User: The target is a tetratricopeptide repeat protein from an unclassified Micromonospora.

Target sequence: MAQDRERILGADHTASLNARRNLGLALAIRGQHNRARSVLTDVLADYIRVLGAAHPYTASAQSSLDRLPSLHEFTW

Starting binder: PSPELKKLAGELLKTAVRKHADIIDEYMEALQQTDDPEKVKEEFSEKMFEKVWPDVEATLIENGYSPEDIEAVRILVRKGIAPIMSLFIPN

A model of the two together, with the target as the first chain:
């Protein structure tokens, strides 16, 4: 009767977090740098809260935010 | 390639990717549907290049760049797409 709510809810949070991160990256691709930074900053906070600072996906989100200037300018 | 040509390649790539950013939306959807994100990345990297390169090439031809410079920019454009697409796959 009881589903594995913790596992299911954890997967739902991860998928939602990943989708929000990718939305921020898509905004950056479109040149909307300030909006992209806002979205990525907000989702990083939620990654930390939901998955913890040490989780690989949290590290990936931090990396995306750190690399935003390079993505915006397309440096070689 | 010269620093000037690298800077031009970056600016042309940026403009062309933004023009075809709907491909990014398609890519994100495909990533959600796949069990093999690296294969989807490879497919959409090629799709992006196929859309981006004609725009970049046309601009270079219109501005009188040599075939050597055009080839150098083609290499730089292809190299620049892969890291962009990789950002959408968390590690």
């Amino acid at each position: 009767m009881a589903q594995d709510r913790e596992r299911i809810l954890g997967a739902d949070h991860t998928a939602s977090l990943n989708a929000r991160r990718n939305l921020g990256l898509a905004l950056a691709i479109r040149g909307q740098h300030n909006r992209a930074r806002s979205v990525l900053t907000d989702v990083l906070a939620d990654y930390i809260r939901v998955l913890g600072a040490a989780h690989p996906y949290t590290a990936s989100a931090q990396s995306s935010l750190d690399r935003l200037p390079s993505l915006h300018e397309f440096t070689w | 390639p010269s620093p000037e040509l690298k800077k031009l390649a970056g600016e042309l790539l940026k403009t062309a990717v933004r023009k075809h950013a709907d491909i990014i939306d398609e890519y994100m959807e495909a990533l959600q549907q796949t069990d093999d994100p690296e294969k989807v990345k490879e497919e959409f990297s090629e799709k992006m290049f196929e859309k981006v390169w004609p725009d970049v090439e046309a601009t270079l031809i219109e501005n009188g760049y040599s075939p050597e410079d055009i080839e150098a920019v083609r290499i730089l454009v292809r190299k620049g797409i892969a890291p962009i697409m990789s950002l959408f796959i968390p590690n």

Every structure, and every gain, loss or lack of change, is computed rather than measured. How does a candidate with binder Leu87 to Phe and Phe88 to Tyr fare?

Advisor: It scores far below the starting template. Leu87 and Phe88 make backbone hydrogen bonds to target Arg21, and Phe88 another to target Asn22. The new rings both touch target Leu25, but those bonds disappear, suggesting that extra bulk displaces this end of helix 3.

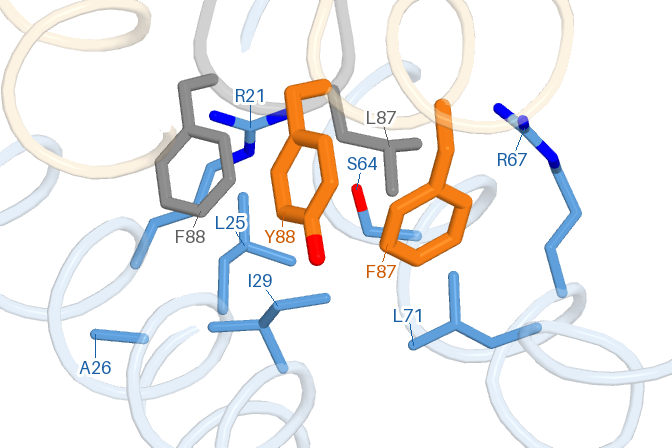
Leu87 to Phe and Phe88 to Tyr near target Arg21 and Leu25, with old side chains gray, new ones orange and target residues blue. Each close-up shows one of several predicted models, with close polar atoms joined by dashes; a bond that most other predictions lack is treated as absent in the text.

User: What about Leu13 to Ala with Val77 to Tyr?

Advisor: Computed binding goes down. In helix 1, Ala13 still meets target Phe74 and Trp76, probably covering them less fully than leucine. Tyr77 adds contact with target Trp76, but binder Arg18 loses its hydrogen bond to the target's Ile29 backbone.

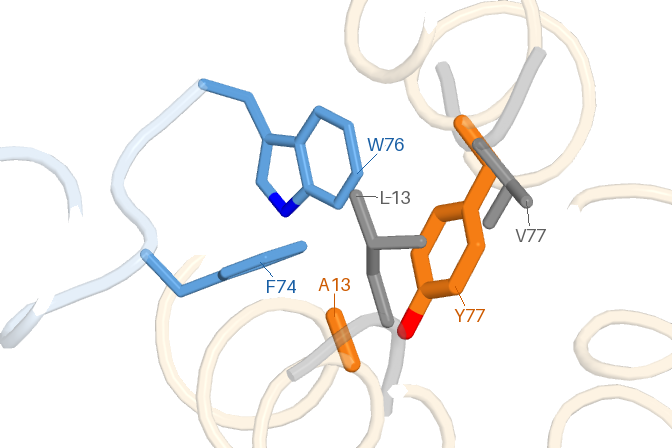
Leu13 to Ala and Val77 to Tyr beside target Phe74 and Trp76.

User: And Phe88 to Met with Ile89 to Val?

Advisor: This candidate scores below the template. Methionine keeps the packing against target Asn22, Leu25 and Ala26, but position 88 loses its backbone hydrogen bonds. Loop residue Val89 picks up the bond to target Asn22, apparently too little compensation.

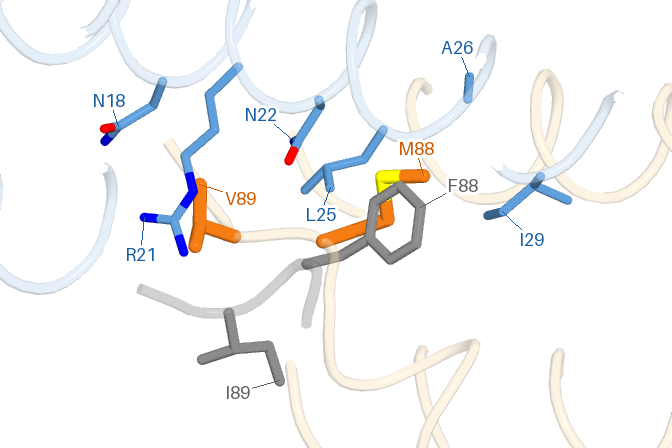
Phe88 to Met and Ile89 to Val near target Arg21, Asn22 and Leu25.

User: What if Phe88 to Met accompanies Ala9 to Val?

Advisor: Computed binding drops sharply, and no reliable binding arrangement emerges. In the template, Ala9 of helix 1 lies against target Trp76. Branched valine may crowd that ring, though its effect cannot be separated from the loss of Phe88.

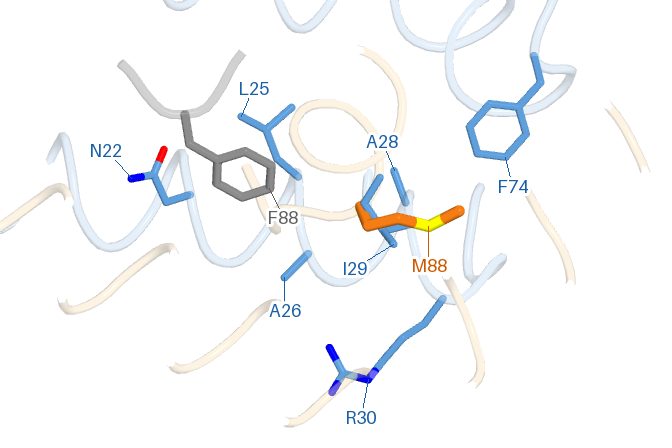
Phe88 to Met, overlaid on the template's pose, near target Asn22, Leu25 and Ala26.

User: How do Lys6 to Leu and Glu11 to Lys do?

Advisor: Computed binding goes up, and this candidate becomes the template. Lys6, early in helix 1, only grazes target Trp76, whereas Leu6 rests against it and makes a backbone hydrogen bond to it. A nonpolar side chain plausibly suits tryptophan better. Position 11 has no lasting target contact either way, but its charge reversal could also contribute.

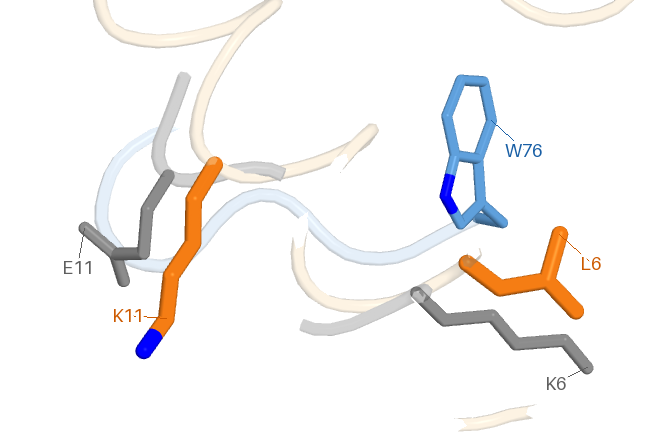
Lys6 to Leu and Glu11 to Lys with target Trp76.

User: What happens with Leu87 to Val and Phe88 to Leu?

Advisor: The pair scores far below the new template, leaving the binder's placement uncertain. Leu87 normally touches target Arg67 and Leu71, while Phe88 covers target Asn22, Leu25 and Ala26. Both replacements are hydrophobic but smaller, so shape seems to matter here.

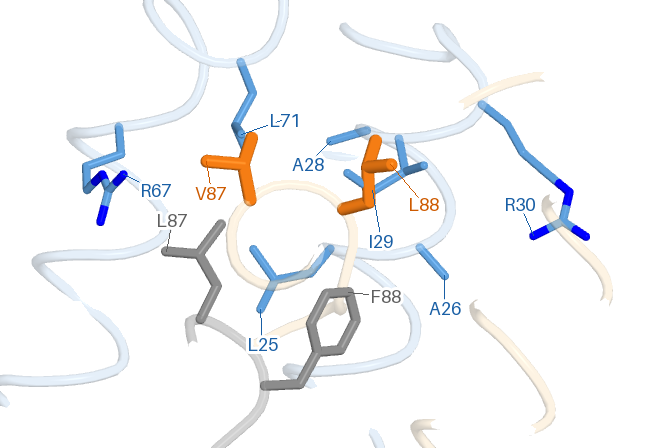
Leu87 to Val and Phe88 to Leu, overlaid on the template's pose, near target Leu25 and Leu71.

User: And Ala9 to Ile with Val77 to Met?

Advisor: Computed binding falls. Ile9 loses alanine's contact with target Trp76, and Met77 finds no stable partner. That tryptophan also loses its hydrogen bond with binder Leu6 and its packing with binder Leu76, as though the larger side chains push it out.

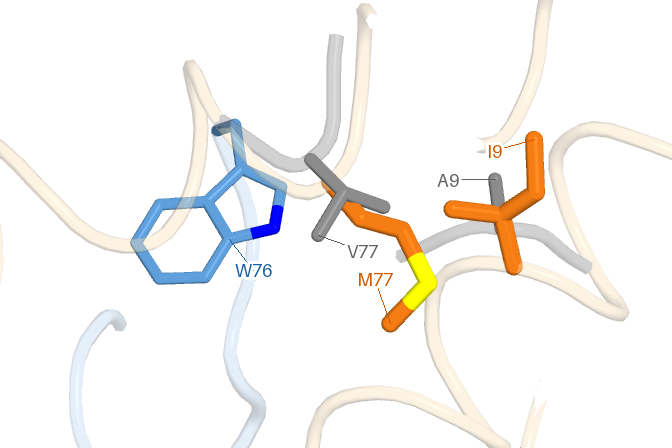
Ala9 to Ile and Val77 to Met with target Trp76.

User: What do Glu29 to Val and Gln32 to Leu give?

Advisor: A large fall in computed binding, with no dependable model of the complex. These helix 1 positions hardly engage the target, with Gln32 just brushing its Ala19, so the contacts do not explain the result.

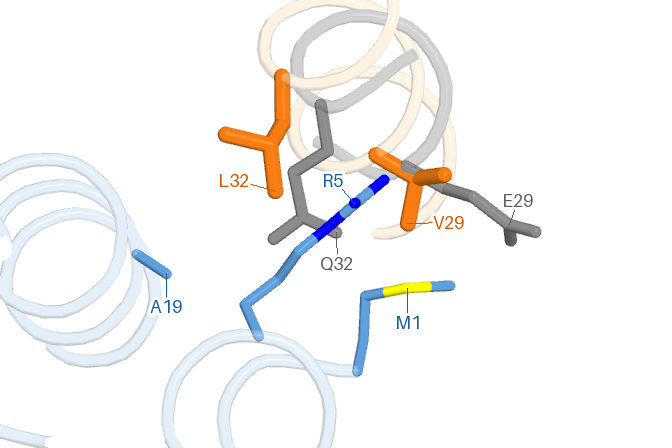
Glu29 to Val and Gln32 to Leu, overlaid on the template's pose, near target Met1, Arg5 and Ala19.

User: How about Tyr65 to Arg and Ile84 to Leu?

Advisor: The candidate scores about level with the template, which stays. Loop position 65 remains outside the interface. Position 84 in helix 3 trades target Phe74 for target Ile29, perhaps an even exchange of hydrophobic partners.

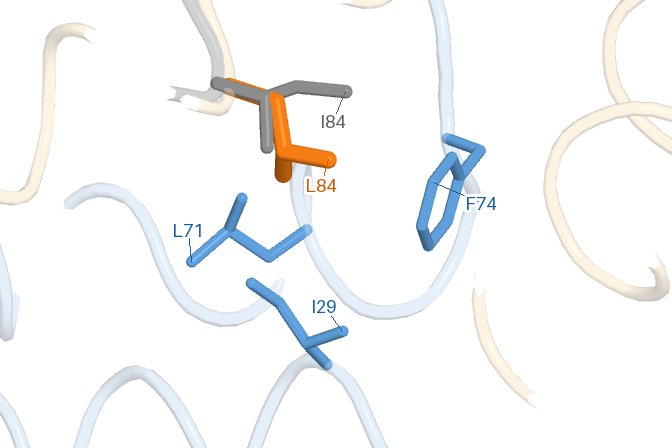
Ile84 to Leu among target Ile29, Leu71 and Phe74.

User: And Ala21 to Gly with Glu29 to Ser?

Advisor: Together they score below the template. Ala21's packing against target Arg30 gives way to a backbone hydrogen bond, while position 29 still has no regular partner. Glycine removes a methyl group, and both replacements may make helix 1 less stable.

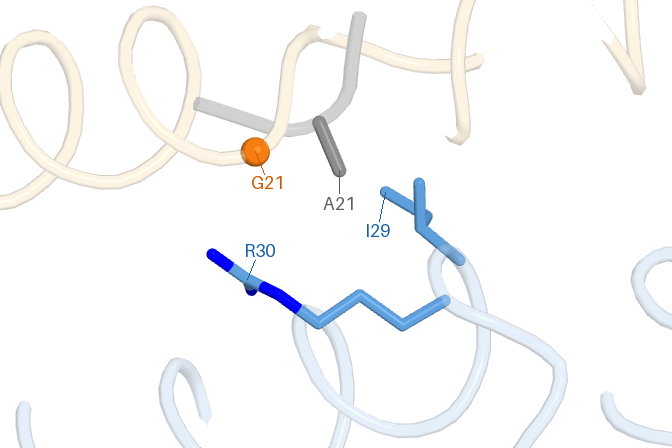
Ala21 to Gly beside target Ile29 and Arg30.

User: What follows from Leu13 to Glu and Asp22 to Lys?

Advisor: Computed binding declines. Glu13 keeps contact with target Trp76 but loses target Phe74, and a carboxylate is probably a poor substitute for leucine between those rings. Position 22 only skims target Arg30 before and after, although lysine brings a like charge near it.

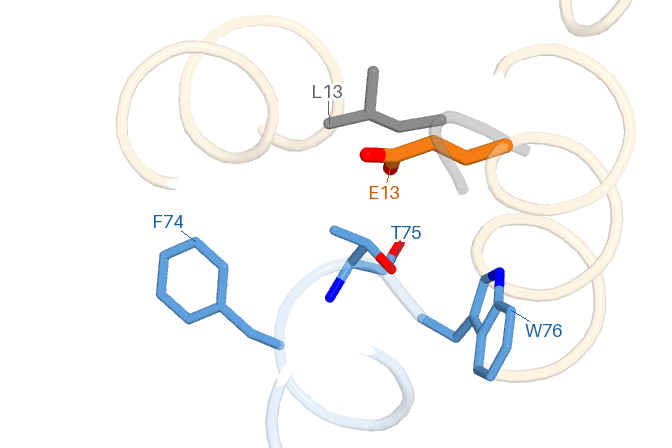
Leu13 to Glu beside target Phe74 and Trp76.

User: What about Ile84 to Ala and Pro90 to Ala?

Advisor: This one scores far below the template and cannot be placed with confidence. Ile84 ordinarily leans on target Phe74, and loop residue Pro90 on target Arg21 and Tyr57. The alanines presumably remove packing at both sites and loosen the loop.

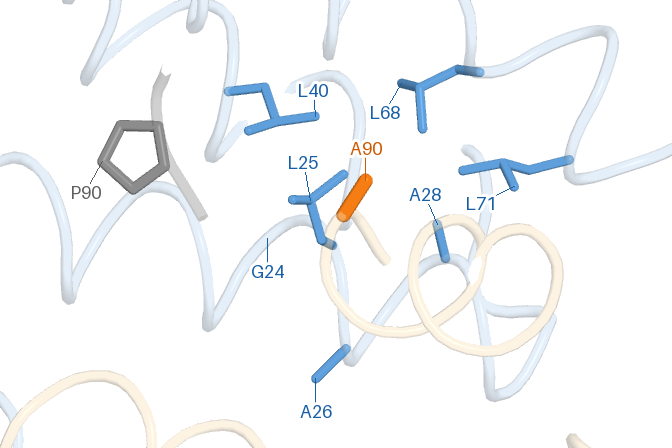
Pro90 to Ala, overlaid on the template's pose, with target Leu25, Leu68 and Leu71.

User: And Ile84 to Trp with Pro90 to Ile?

Advisor: Computed binding is essentially unchanged, so the template stays. Trp84 keeps target Phe74, adds target Ile29 and hydrogen-bonds to the target's Leu71 backbone. Ile90 retains proline's partners and adds target Ser60. However, binder Ala9 and Leu13 lose target Trp76, which may cancel the gains.

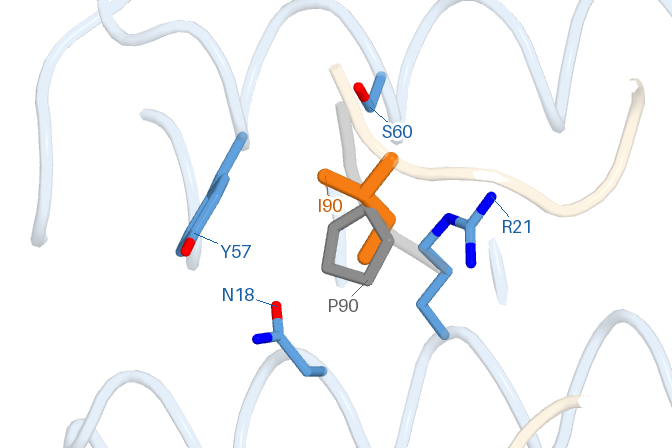
Pro90 to Ile near target Arg21, Tyr57 and Ser60.

User: How do Met28 to Gln and Ile89 to Phe fare?

Advisor: They send computed binding steeply down, with no trustworthy pose. Met28 in helix 1 sits against target Asn22 and Ala26, while Ile89 scarcely reaches target Arg21. Polar glutamine may pack less well, or the new ring may disturb the loop.

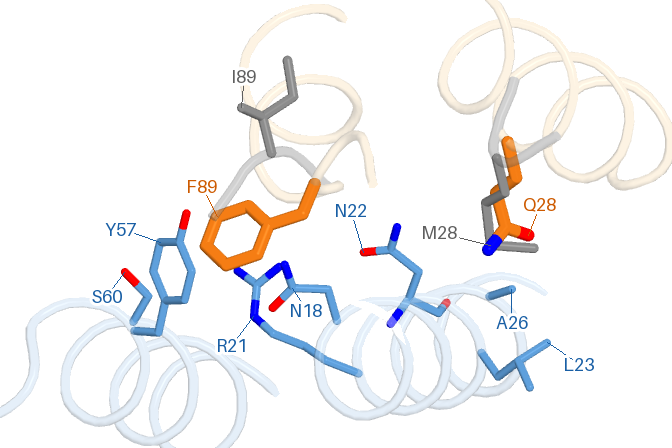
Met28 to Gln and Ile89 to Phe near target Arg21, Asn22 and Ala26.

User: What of Leu6 to Trp and Leu13 to Ile?

Advisor: The candidate scores far below the template. Ile13 still touches target Phe74 and Trp76, but binder Trp6 loses leucine's hold on the latter, as does Ala9 its own contact. The bulky new ring may not fit beside the target's tryptophan.

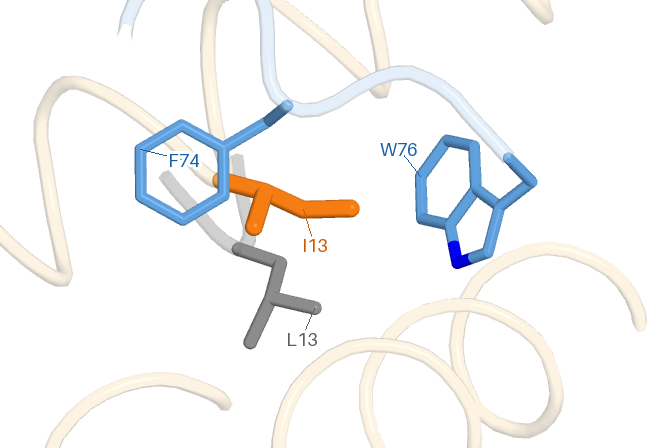
Leu13 to Ile beside target Phe74 and Trp76.

User: And Gln32 to Trp with Phe88 to Leu?

Advisor: Computed binding goes far down, and the complex is too uncertain to show new contacts. Gln32 is peripheral, whereas Phe88 covers target Asn22, Leu25 and Ala26. Every candidate replacing Phe88 scores lower, which suggests that its ring matters, though none replaces it alone.

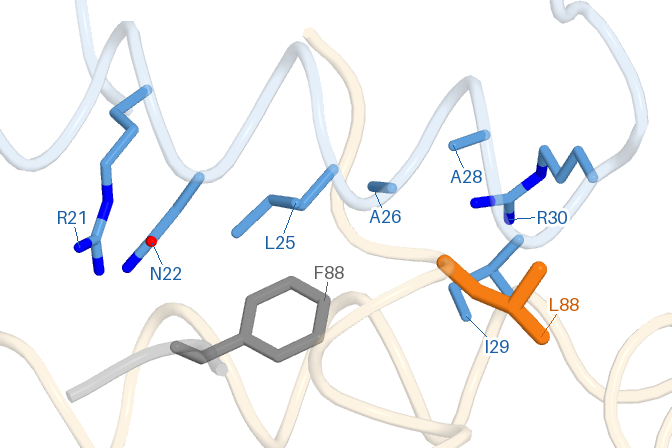
Phe88 to Leu, overlaid on the template's pose, near target Asn22, Leu25 and Ala26.

User: What do Lys14 to Arg and Ile24 to Lys do?

Advisor: They score far below the template, without a convincing bound position. In the template's helix 1, Lys14 touches target His72 and Phe74 and hydrogen-bonds to the histidine's backbone, while Ile24 meets target Ala26. A charge against that alanine could be costly, and arginine may also fit poorly.

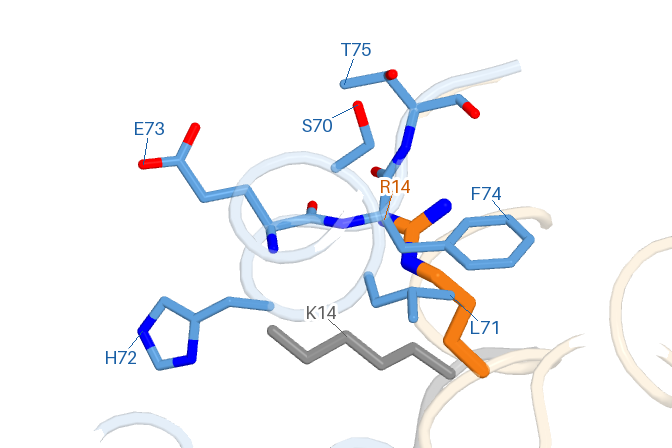
Lys14 to Arg, overlaid on the template's pose, near target His72 and Phe74.

User: How about Lys14 to Val and Pro83 to Glu?

Advisor: This candidate scores above the template and takes its place. Val14 gives up the bond to target His72 and nestles against target Leu71 and Phe74, a nonpolar patch. In helix 3, Glu83 forms a salt bridge with target Arg67, where proline has no lasting contact. Binder Val17 and Ile24 also gain target Ile29. Either replacement, or both, could account for the rise.

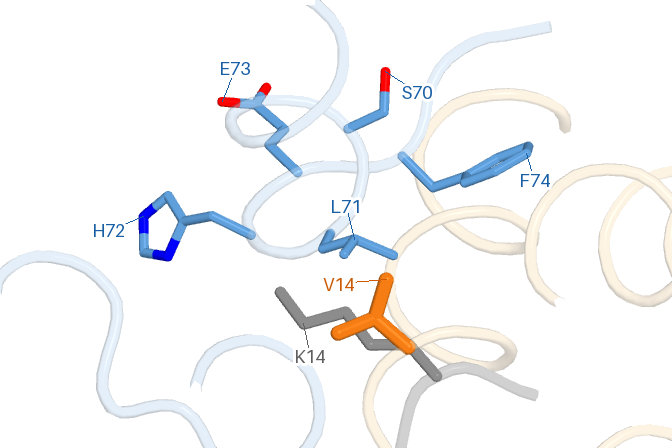
Lys14 to Val near target Leu71, His72 and Phe74.

User: And Ala9 to Ile with Arg18 to Asp?

Advisor: Computed binding drops a long way, and the binder shifts. Ile9 again loses target Trp76. Asp18 loses arginine's hydrogen bond to the target's Ile29 backbone and its packing against target Arg30, probably because the short acidic side chain can neither reach nor donate that bond. Binder Val14 moves from target Leu71 and Phe74 to target Ile29 and Arg30.

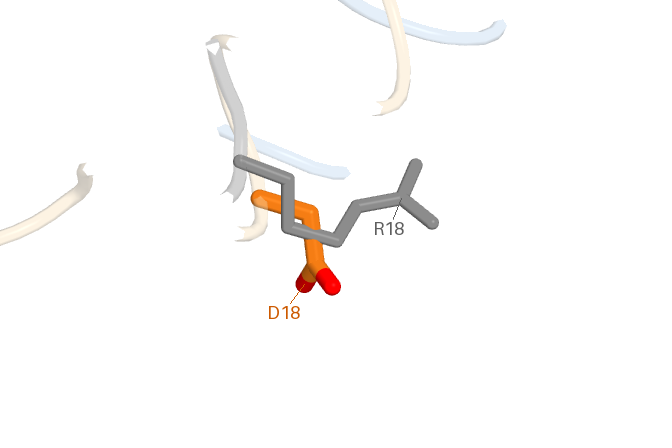
Arg18 to Asp, with the old binder overlaid on the new pose and no target residue near enough to draw.

User: Which design comes out best, and what does this target want from a binder?

Advisor: The best carries Lys6 to Leu, Glu11 to Lys, Lys14 to Val and Pro83 to Glu, and its computed binding is far above the starting design's.

Final binder: PSPELLKLAGKLLVTAVRKHADIIDEYMEALQQTDDPEKVKEEFSEKMFEKVWPDVEATLIENGYSPEDIEAVRILVRKGIAEIMSLFIPN

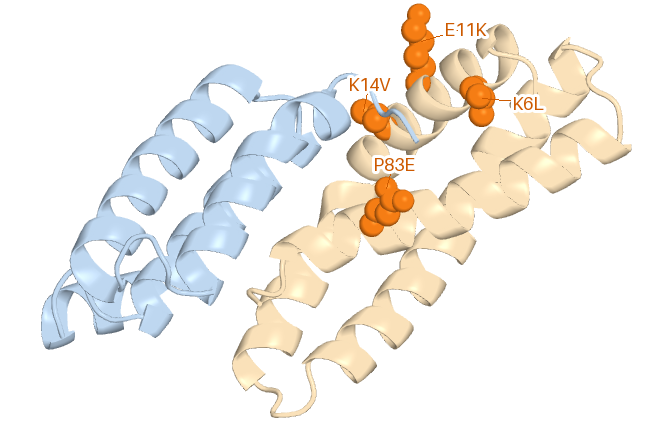
The whole final complex, with the target pale blue, the binder pale orange and side chains that differ from the start as orange spheres.

The predictions favor compact nonpolar side chains around target Leu71, Phe74 and Trp76: a small Ala9, with Leu13, Val14, Leu76 and Ile84. Leu6 belongs to a favorable pair, although in the final model target Trp76 hydrogen-bonds with binder Leu76 instead. Further along helix 1, Val17 and Ile24 cover target Ile29, Arg18 bonds to its backbone, Ala21 touches target Arg30, and Met28 lies against target Asn22, Leu23 and Ala26.

Acidic residues pair with the target's arginines, binder Asp25 with Arg30 and binder Glu83 with Arg67. Near the binder's end, the predictions favor keeping Leu87 and Phe88, which cover target Leu25 and make backbone hydrogen bonds to target Arg21 and Asn22. Binder positions 84 and 90 appear to tolerate other sizable hydrophobic residues, but not alanine at both.

Because the replacements come in pairs, lessons about single positions remain inferences. With that limit, the predictions argue against enlarging binder Ala9, placing tryptophan at 6, putting charge at 13 or 24, reversing the charge at 18, and reshaping Leu87 or Phe88.